# Reading an antibody interface with a DUF4258 protein

A loop leucine near the target's C-terminus stands out at this site, because both antibody chains gather around it. The target is a DUF4258 domain-containing protein from Micrococcales, and the binder is an antibody Fv.

Target sequence: MPIEWTTSAGKHKVPREDVLYAIANATGSEELQGHPGETTTVYVGHPHGQTDRYIEVIVAVRPPATLTIFHAMPLTDLYRHLI

Starting design: VH: QVQLQESGPGLVKPSETLSLTCTVSGGSISSGSYLWGWIRQPPGKGLEWIGSIRYTGYPYYNPSLKSRVTISVDTSKNQFSLKMNSMTAADTAVYYCARGNVVFGNYGGGQNSPLISYWGQGTLVTVSS VL: QSALTQPPSVSGAPGQRVAISCTGSSANIGADYIVHWYQQLPRTAPKLLIYGDDFRASGVPDRFSGSQSGTSASLVITGLQPEDEADYFCQSSEDGGTITVFGTGTKVTVL

Predicted structure:
């Protein structure tokens, strides 16, 4: 499945490797209300295995099989409950 | 259709605490990822965001008001509340409760900026001796 | 100062084009936080008008449009109508969306 990356996903300079690591090793996730016809999920996790920092990553899955990462940044208080 | 209704006293004495409640109907505070917010408008003036809260009980405050504001949620009553300490005449305003979306992203490149999709009717709070 | 700057008033005759500017800082609009617009008719609560840069809320005519670039945003009303006489507020965000910032507001007068 191809992964699409928007410009907004890069605004906070989180390396794509770290984004993918946080999704794969998420400490928590939550479905959010996004655009109709998509499933939108926020993932919270470490950017790599050598840190206690957290990042938040938001992903939309759009039919038929498009995965779009449109948000990645250091963890905010909006999603702190997902640690 | 979601509706929001403010309730509380319309008159508060200086130095006392304002306490307002917003009752949500036509939807659940615990469903979806929404921000439940308080916004005020002094007569003839603009809008000032006071703060917001998620269903988890996690509040977000305007830094200029944070020291005297507490926002809370009661999901079992489908309500959220505002307390504001040490009221003065400068706090006289219409107070609105509101529902916002936690996430709003533009896939073309904009950063998340929660929007406010529903507003209560507002309640005037006057601070006077 | 957390407010976004708007002109206090703009005016136009019916059928004319008016534009409302909204100027922020590097912490909000200049950091590409998306701008929304609200219309407040006299003695009523504000309501969502334009969201996500240029999407219109339900029932908003296509003579309303928004745009954003740099540290500023703009709301444009073409074909100005008497019912457009209202206050208009822009709104953006800071700190990952945890802080909401409103504009100072603009009164639109239809001559």
């Amino acid at each position: 499945m191809p992964i699409e990356w928007t410009t907004s996903a890069g605004k906070h300079k989180v390396p794509r490797e770290d984004v993918l690591y946080a999704i794969a090793n998420a400490t928590g996730s939550e479905e959010l209300q996004g655009h109709p016809g998509e499933t939108t999920t926020v993932y919270v996790g470490h950017p790599h295995g050598q840190t206690d920092r957290y990042i938040e990553v938001i992903v939309a899955v759009r039919p038929p099989a498009t995965l779009t990462i449109f948000h990645a940044m250091p963890l905010t208080d909006l999603y702190r409950h997902l640690i | 259709q979601v509706q929001l209704q403010e309730s509380g006293p319309g008159l508060v004495k200086p130095s006392e605490t304002l306490s307002l409640t917003c009752t949500v109907s036509g939807g659940s505070i615990s469903s979806g990822s929404y921000l439940w917010g308080w916004i005020r408008q002094p007569p003839g003036k603009g809008l000032e965001w006071i703060g917001s809260i998620r269903y988890t009980g996690y509040p977000y405050y305007n830094p200029s008001l944070k020291s005297r504001v507490t926002i809370s949620v009661d999901t079992s009553k489908n309500q959220f509340s505002l307390k504001m300490n040490s009221m003065t005449a400068a706090d006289t305003a219409v107070y609105y409760c509101a529902r916002g979306n936690v996430v709003f992203g533009n896939y073309g490149g904009g950063q998340n900026s929660p929007l406010i999709s529903y507003w209560g009717q507002g309640t005037l709070v006057t601070v006077s001796s | 100062q957390s407010a976004l700057t708007q002109p206090p008033s703009v005016s136009g005759a019916p059928g004319q084009r008016v534009a409302i500017s909204c100027t922020g800082s590097s912490a909000n609009i200049g950091a590409d936080y998306i701008v929304h617009w609200y219309q407040q008719l006299p003695r009523t609560a504000p309501k969502l008008l334009i969201y996500g840069d240029d999407f219109r809320a339900s029932g908003v005519p296509d003579r309303f449009s928004g745009s954003q670039s740099g540290t500023s945003a703009s709301l444009v009303i073409t074909g100005l109508q008497p019912e457009d006489e209202a206050d208009y507020f822009c709104q953006s965000s800071e700190d990952g969306g945890t802080i909401t910032v409103f504009g100072t507001g603009t009164k639109v007068t239809v001559l």

All structures and outcomes here are computed predictions, with no assay behind them. Binder residues carry HC (heavy chain) or LC (light chain), and unprefixed residues belong to the target. Numbering is sequential along each chain rather than by an antibody scheme.

Each round edits the working design, the best so far. Its edits carry forward only if predicted binding improves.

## The hydrophobic patch and its surroundings

Q: What's the verdict on HC Y55L/V103I?

A: Unfavourable, with weaker predicted binding. HC V103 rests against the target's hydrophobic L32, I58 and F70, while HC Y55 only grazes E30 and H81. Isoleucine preserves the hydrophobic character, but the variant cannot be placed reliably, so the loss goes unexplained.

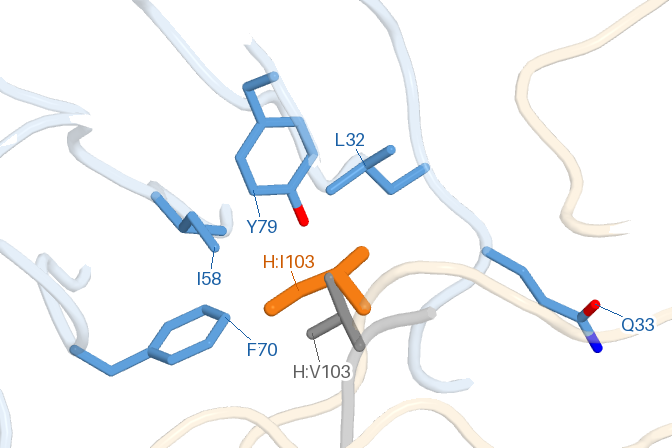
HC V103I near target L32, I58 and F70, with the old side chain gray, the new one orange and target residues blue. Throughout, dashed lines are the polar contacts of just the one model drawn; some don't hold up in repeat predictions, and the text doesn't count them.

Q: Assume HC V103M/HC Q111T/LC T98W is introduced. Is binding predicted to drop?

A: Yes, it is predicted to drop. HC Q111 lies against K11 and hydrogen-bonds to H12, which a shorter threonine may not reach. The other edits enlarge side chains facing the hydrophobic patch and L78. With the new geometry uncertain, any of them could be responsible.

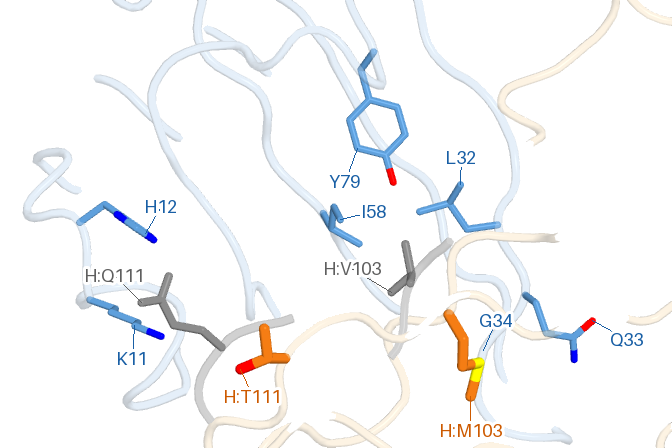
HC V103M/Q111T with target K11, H12, L32 and I58.

Q: What is the expected affinity change for HC G110P/LC T98R?

A: A decrease is expected. HC G110 brushes S8, and proline would restrict its backbone. LC T98 leans on L78, whose hydrocarbon side chain offers nothing to arginine's charge. Both explanations are tentative, since no dependable structure emerges.

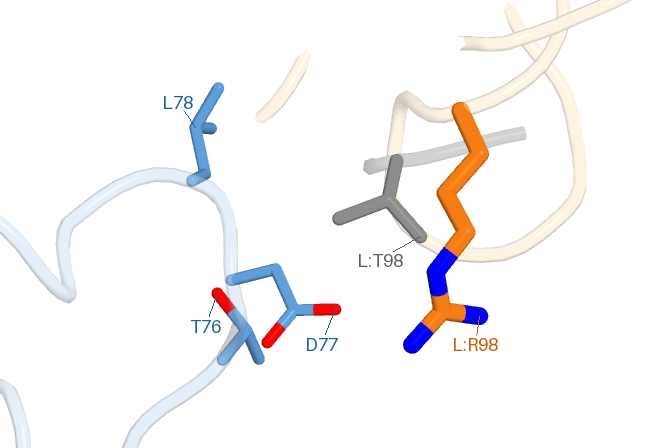
LC T98R beside target T76, D77 and L78.

## The acidic strand and the L78 loop

Q: Would HC S33D/LC Y33A be predicted to bind less well than the working design?

A: Yes, it is predicted to bind less well. HC S33 hydrogen-bonds to the backbone of E31 and touches L32, while LC Y33 skims H12. The new contacts are unresolved, but aspartate may be repelled by the acidic E30 and E31.

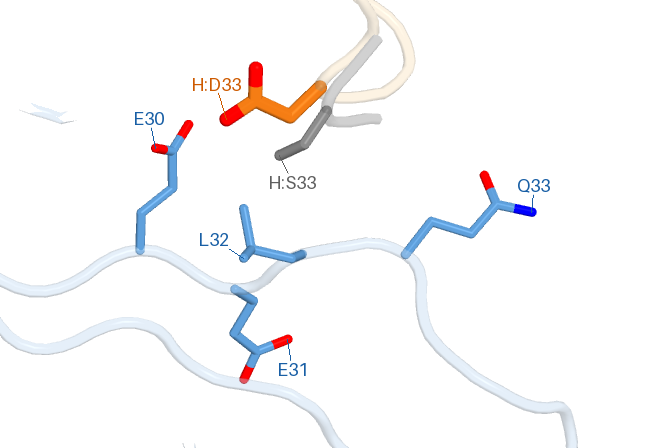
HC S33D, overlaid on the earlier pose, with target E30, E31 and L32.

Q: Can HC Y55E/LC G97R be regarded as beneficial for engaging the target?

A: No, it is predicted to be detrimental. Both original residues make only marginal contact. Glutamate may bring unwelcome charge near E30, and arginine may crowd the space beside L78, though there is no reliable pose to check against.

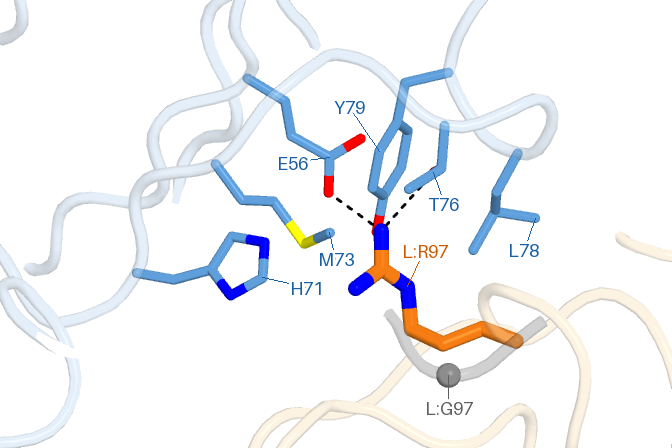
LC G97R among target E56, M73, T76 and L78.

Q: Would HC Y34R/Y60T hurt how this binder sticks to the target?

A: Yes, it's predicted to hurt. HC Y34 touches and hydrogen-bonds to Q33. HC Y60 covers D77 and L78 and bonds to the D77 backbone. Where the replacements settle is unclear, but losing broad aromatic surfaces plausibly costs packing.

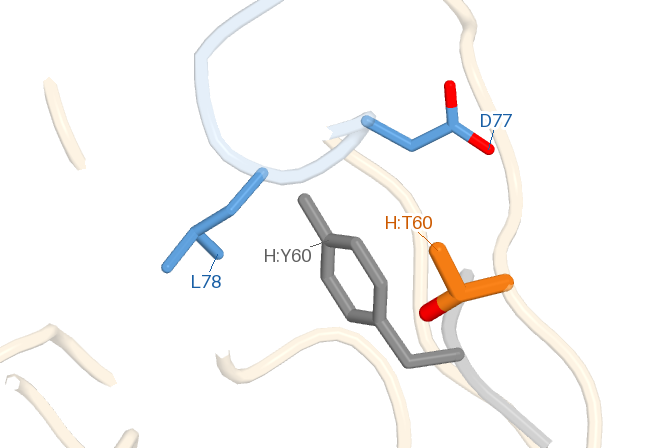
HC Y60T beside target D77 and L78.

Q: What's the verdict on HC S33D/R54L/V103L?

A: Strongly unfavourable, with much weaker predicted binding. HC R54 ties two target segments together through a salt bridge to E30 and a hydrogen bond to the L78 backbone. A leucine side chain can make neither. That is a likely cost, although the accompanying edits and an uncertain pose prevent firm blame.

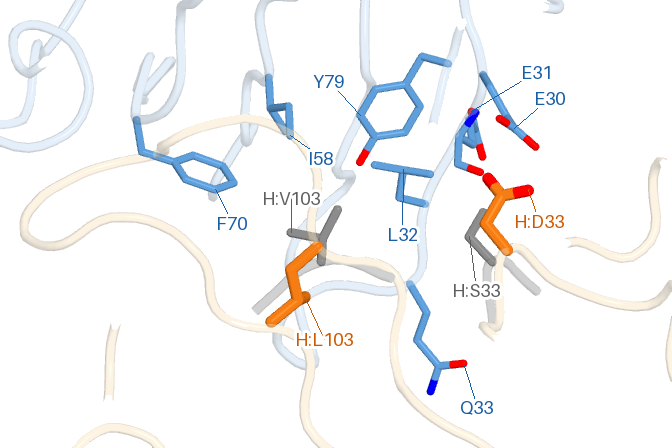
HC S33D/V103L, overlaid on the earlier pose, with target E31, L32, I58 and F70.

Q: Assume HC Y60K/LC Y33P is introduced. Is binding predicted to drop?

A: Yes, a drop is predicted. Lysine could in principle pair with D77, but it gives up the ring that covers D77 and L78. Proline may also distort the LC loop near H12. The modelled complex is too uncertain to separate these possibilities.

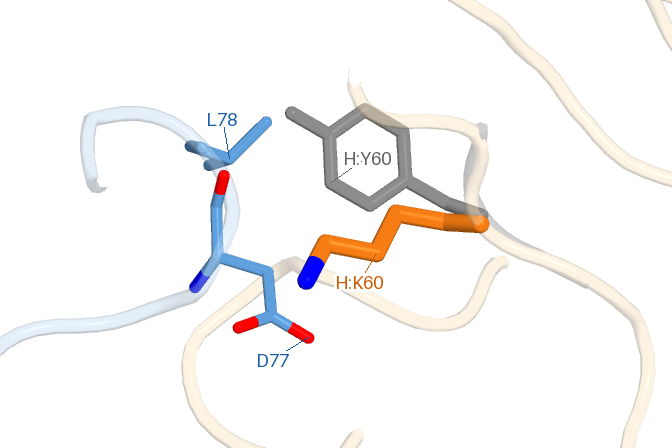
HC Y60K, overlaid on the earlier pose, with target D77 and L78.

Q: What is the expected affinity change for HC R54F/N106Q?

A: A large predicted decrease. HC N106 hardly reaches S8, so suspicion falls on HC R54, whose links to E30 and L78 phenylalanine cannot reproduce. This remains an inference, as the variant has no well-defined placement.

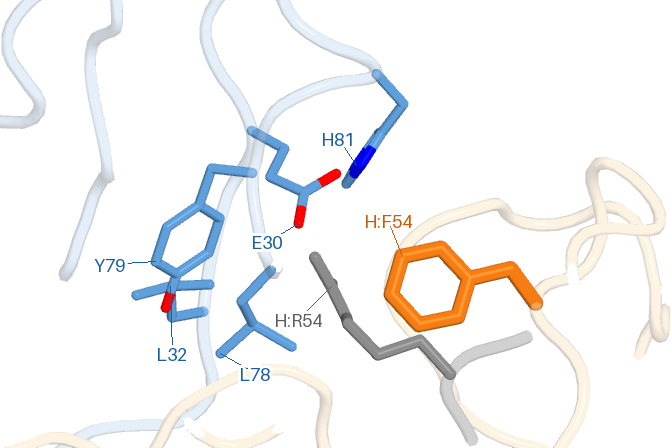
HC R54F with target E30, L78 and H81.

Q: Would HC Y58R/Y60K be predicted to bind less well than the working design?

A: Yes, weaker binding is predicted, so the starting design still stands. HC Y58 lies against D77 and R80, next to HC Y60. The new contacts are unknown, but positive charges near D77 seem a poor substitute for the rings, and R80 may repel them.

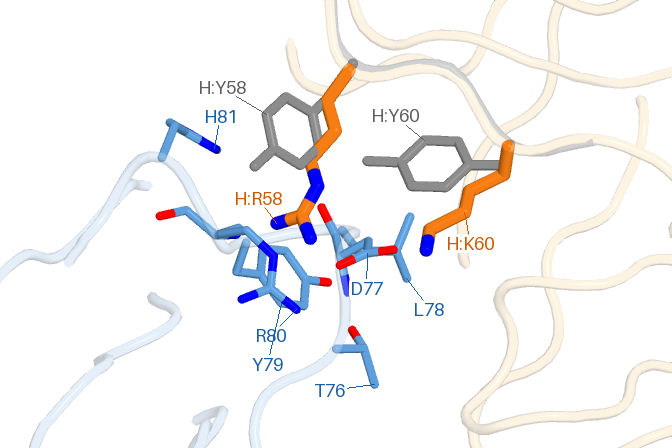
HC Y58R/Y60K, overlaid on the earlier pose, with target D77, L78 and R80.

## The HC loops around Q33 and Y79

Q: Can HC V103F/N112S be regarded as beneficial for engaging the target?

A: Yes, it is predicted to be highly beneficial, and both edits enter the working design. The binder shifts, and HC F103 lies against Q33 and G34 instead of valine's hydrophobic patch. Where HC N112 only brushes H71, HC S112 touches and hydrogen-bonds to Y79.

Elsewhere, HC R54 adds packing and a hydrogen bond with H81, and HC V102 meets L32. HC S33 loses L32, and HC Y34 lets go of Q33. The gain may come from this whole rearrangement, and neither edit can claim it alone.

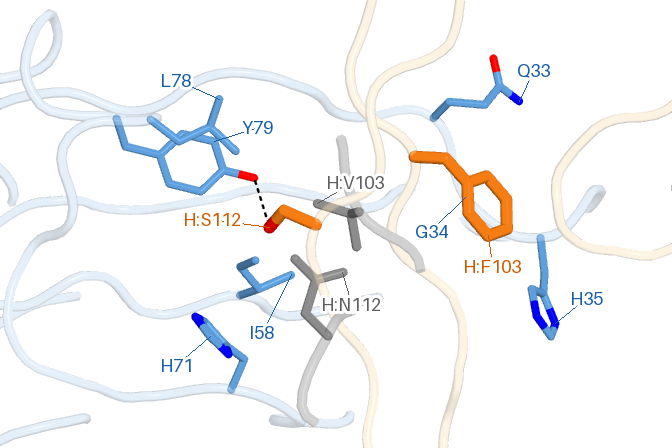
HC V103F/N112S with target Q33, G34, H71 and Y79.

Q: Would HC R54K/LC T98D hurt how this binder sticks to the target?

A: Yes, it's predicted to hurt badly. HC K54 merely touches L78, without arginine's salt bridge to E30 or its hydrogen bonds to L78 and H81. LC D98 loses threonine's contact with D77 and L78, and HC Y58 and HC Y60 lose their bonds to D77. Positive charge alone apparently cannot replace arginine's branched hydrogen-bonding group, though repulsion between the new aspartate and D77 may contribute.

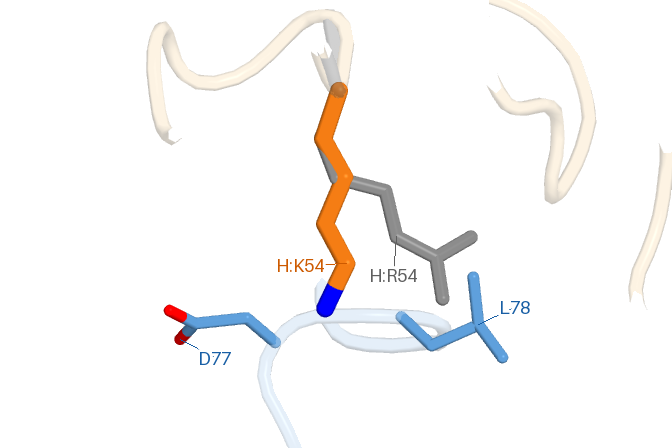
HC R54K with target D77 and L78, the old binder overlaid on the new pose.

## The loops around D77 and H35

Q: What's the verdict on HC Y58F/LC F55I?

A: Favourable: predicted binding improves, and both edits are kept. HC F58 gives up a hydrogen bond to D77 but still rests on D77 and R80, suggesting that the hydroxyl is dispensable. LC I55 meets H35 and P36 just as phenylalanine does. These contacts do not explain the gain.

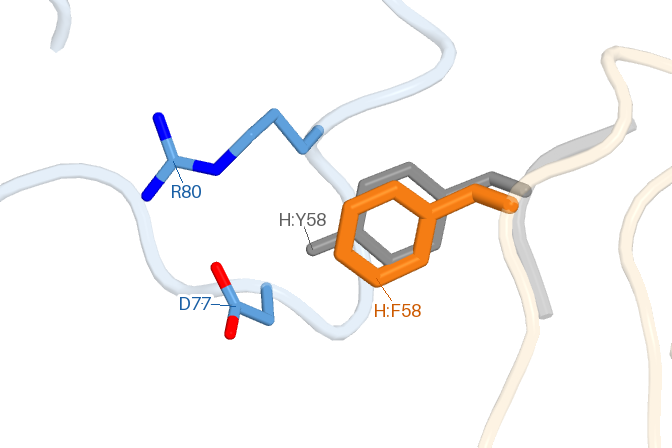
HC Y58F beside target D77 and R80.

Q: Assume HC Y60F/HC Y107R/LC G96Y is introduced. Is binding predicted to drop?

A: No, it's predicted to rise, and all three edits carry forward. HC F60 keeps its ring on D77 and L78 without tyrosine's bonds to their backbone. HC Y107 bonds to E38 and touches T68 and F70, whereas arginine finds no lasting partner. LC Y96 reaches M73 and T76, where glycine only skims L78, and the HC G32 backbone gains a bond to H81. The added packing may outweigh the losses, but no edit is tested alone.

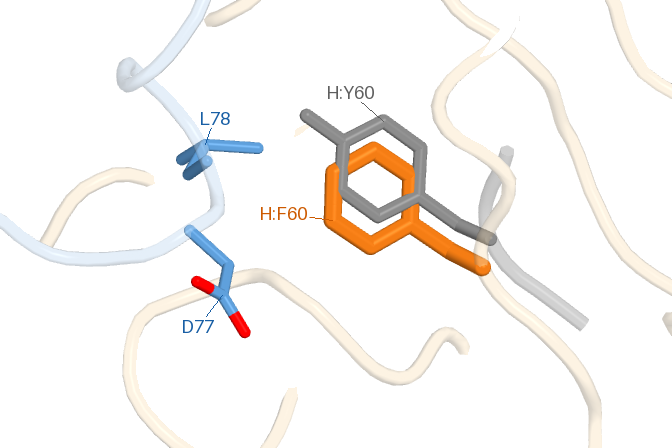
HC Y60F beside target D77 and L78.

Q: What is the expected affinity change for LC I55L/G97D?

A: A large decrease is expected. Local contacts say little about why: LC L55 still meets H35 and P36, and LC D97, like glycine, scarcely reaches L78. Farther away, HC G32 and HC R54 lose hydrogen bonds to H81, and HC V102 loses its backbone bond to Q33. New contacts from HC S33 to E30 and HC F103 to H35 apparently fail to compensate. Replacing the glycine may unsettle how the binder sits.

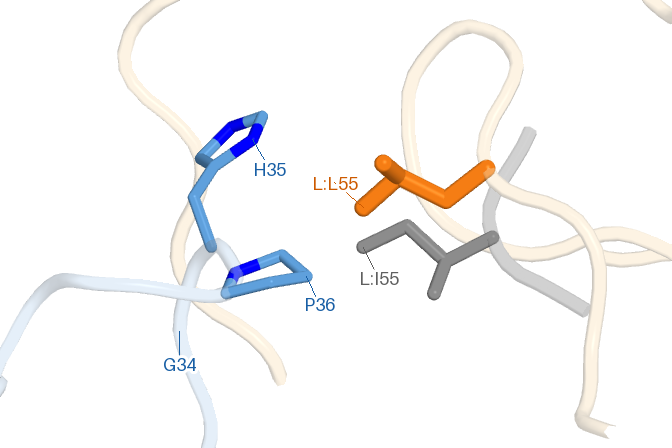
LC I55L with target G34, H35 and P36.

## The aromatic contacts at R80 and F70

Q: Would HC F58Y/F104Y be predicted to bind less well than the working design?

A: No, it is predicted to bind about as well, and the edits are not kept. HC Y58 regains its hydrogen bond to D77. HC Y104 matches phenylalanine, pairing backbones with Q33 and covering I58, F70 and H71. HC N106 also gains a bond to S8. The extra bonds may only repay the cost of removing polar groups from water.

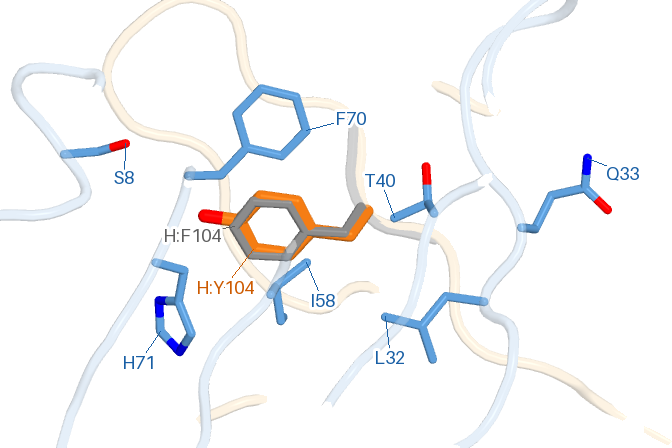
HC F104Y with target Q33, I58, F70 and H71.

## The whole interface

The best design carries HC Y58F/Y60F/V103F/Y107R/N112S and LC F55I/G96Y, and is predicted to bind far better than the start.

Final design: VH: QVQLQESGPGLVKPSETLSLTCTVSGGSISSGSYLWGWIRQPPGKGLEWIGSIRYTGFPFYNPSLKSRVTISVDTSKNQFSLKMNSMTAADTAVYYCARGNVFFGNRGGGQSSPLISYWGQGTLVTVSS VL: QSALTQPPSVSGAPGQRVAISCTGSSANIGADYIVHWYQQLPRTAPKLLIYGDDIRASGVPDRFSGSQSGTSASLVITGLQPEDEADYFCQSSEDYGTITVFGTGTKVTVL

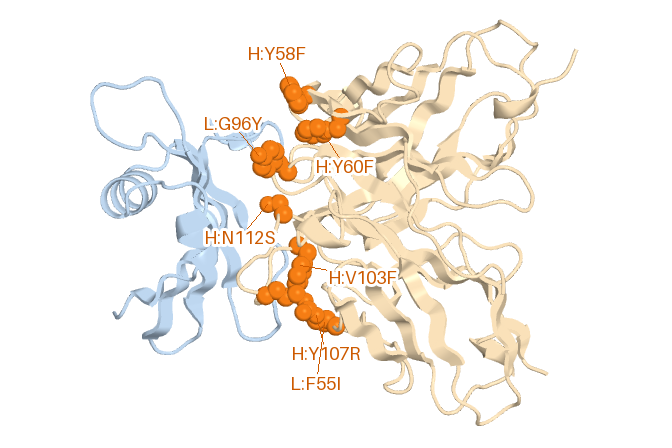
The final complex, with the target pale blue, the binder pale orange and side chains that differ from the start as orange spheres.

The predictions favour arginine at HC 54, linking E30, the L78 backbone and H81. Every variant with leucine, phenylalanine or lysine there fares far worse, although each carries other edits.

Along the target's D77 to R80 stretch, they favour aromatic rings at HC 58 and HC 60, with no need for hydroxyls. Phenylalanine at HC 103 against Q33 and G34 is favoured jointly with serine at HC 112, bonded to Y79. Either phenylalanine or tyrosine at HC 104 covers the hydrophobic patch, while the backbones of HC 102 and HC 104 hold Q33. The best design also places a hydrophobic LC 55 on H35 and P36, and an aromatic LC 96 on M73 and T76.

On the evidence of combined edits, the predictions disfavour acidic residues at HC 33 or HC 55 near the acidic strand, charged replacements for LC G97, charged or bulky replacements for LC T98, and trading the rings at HC 58 and HC 60 for basic or small polar side chains.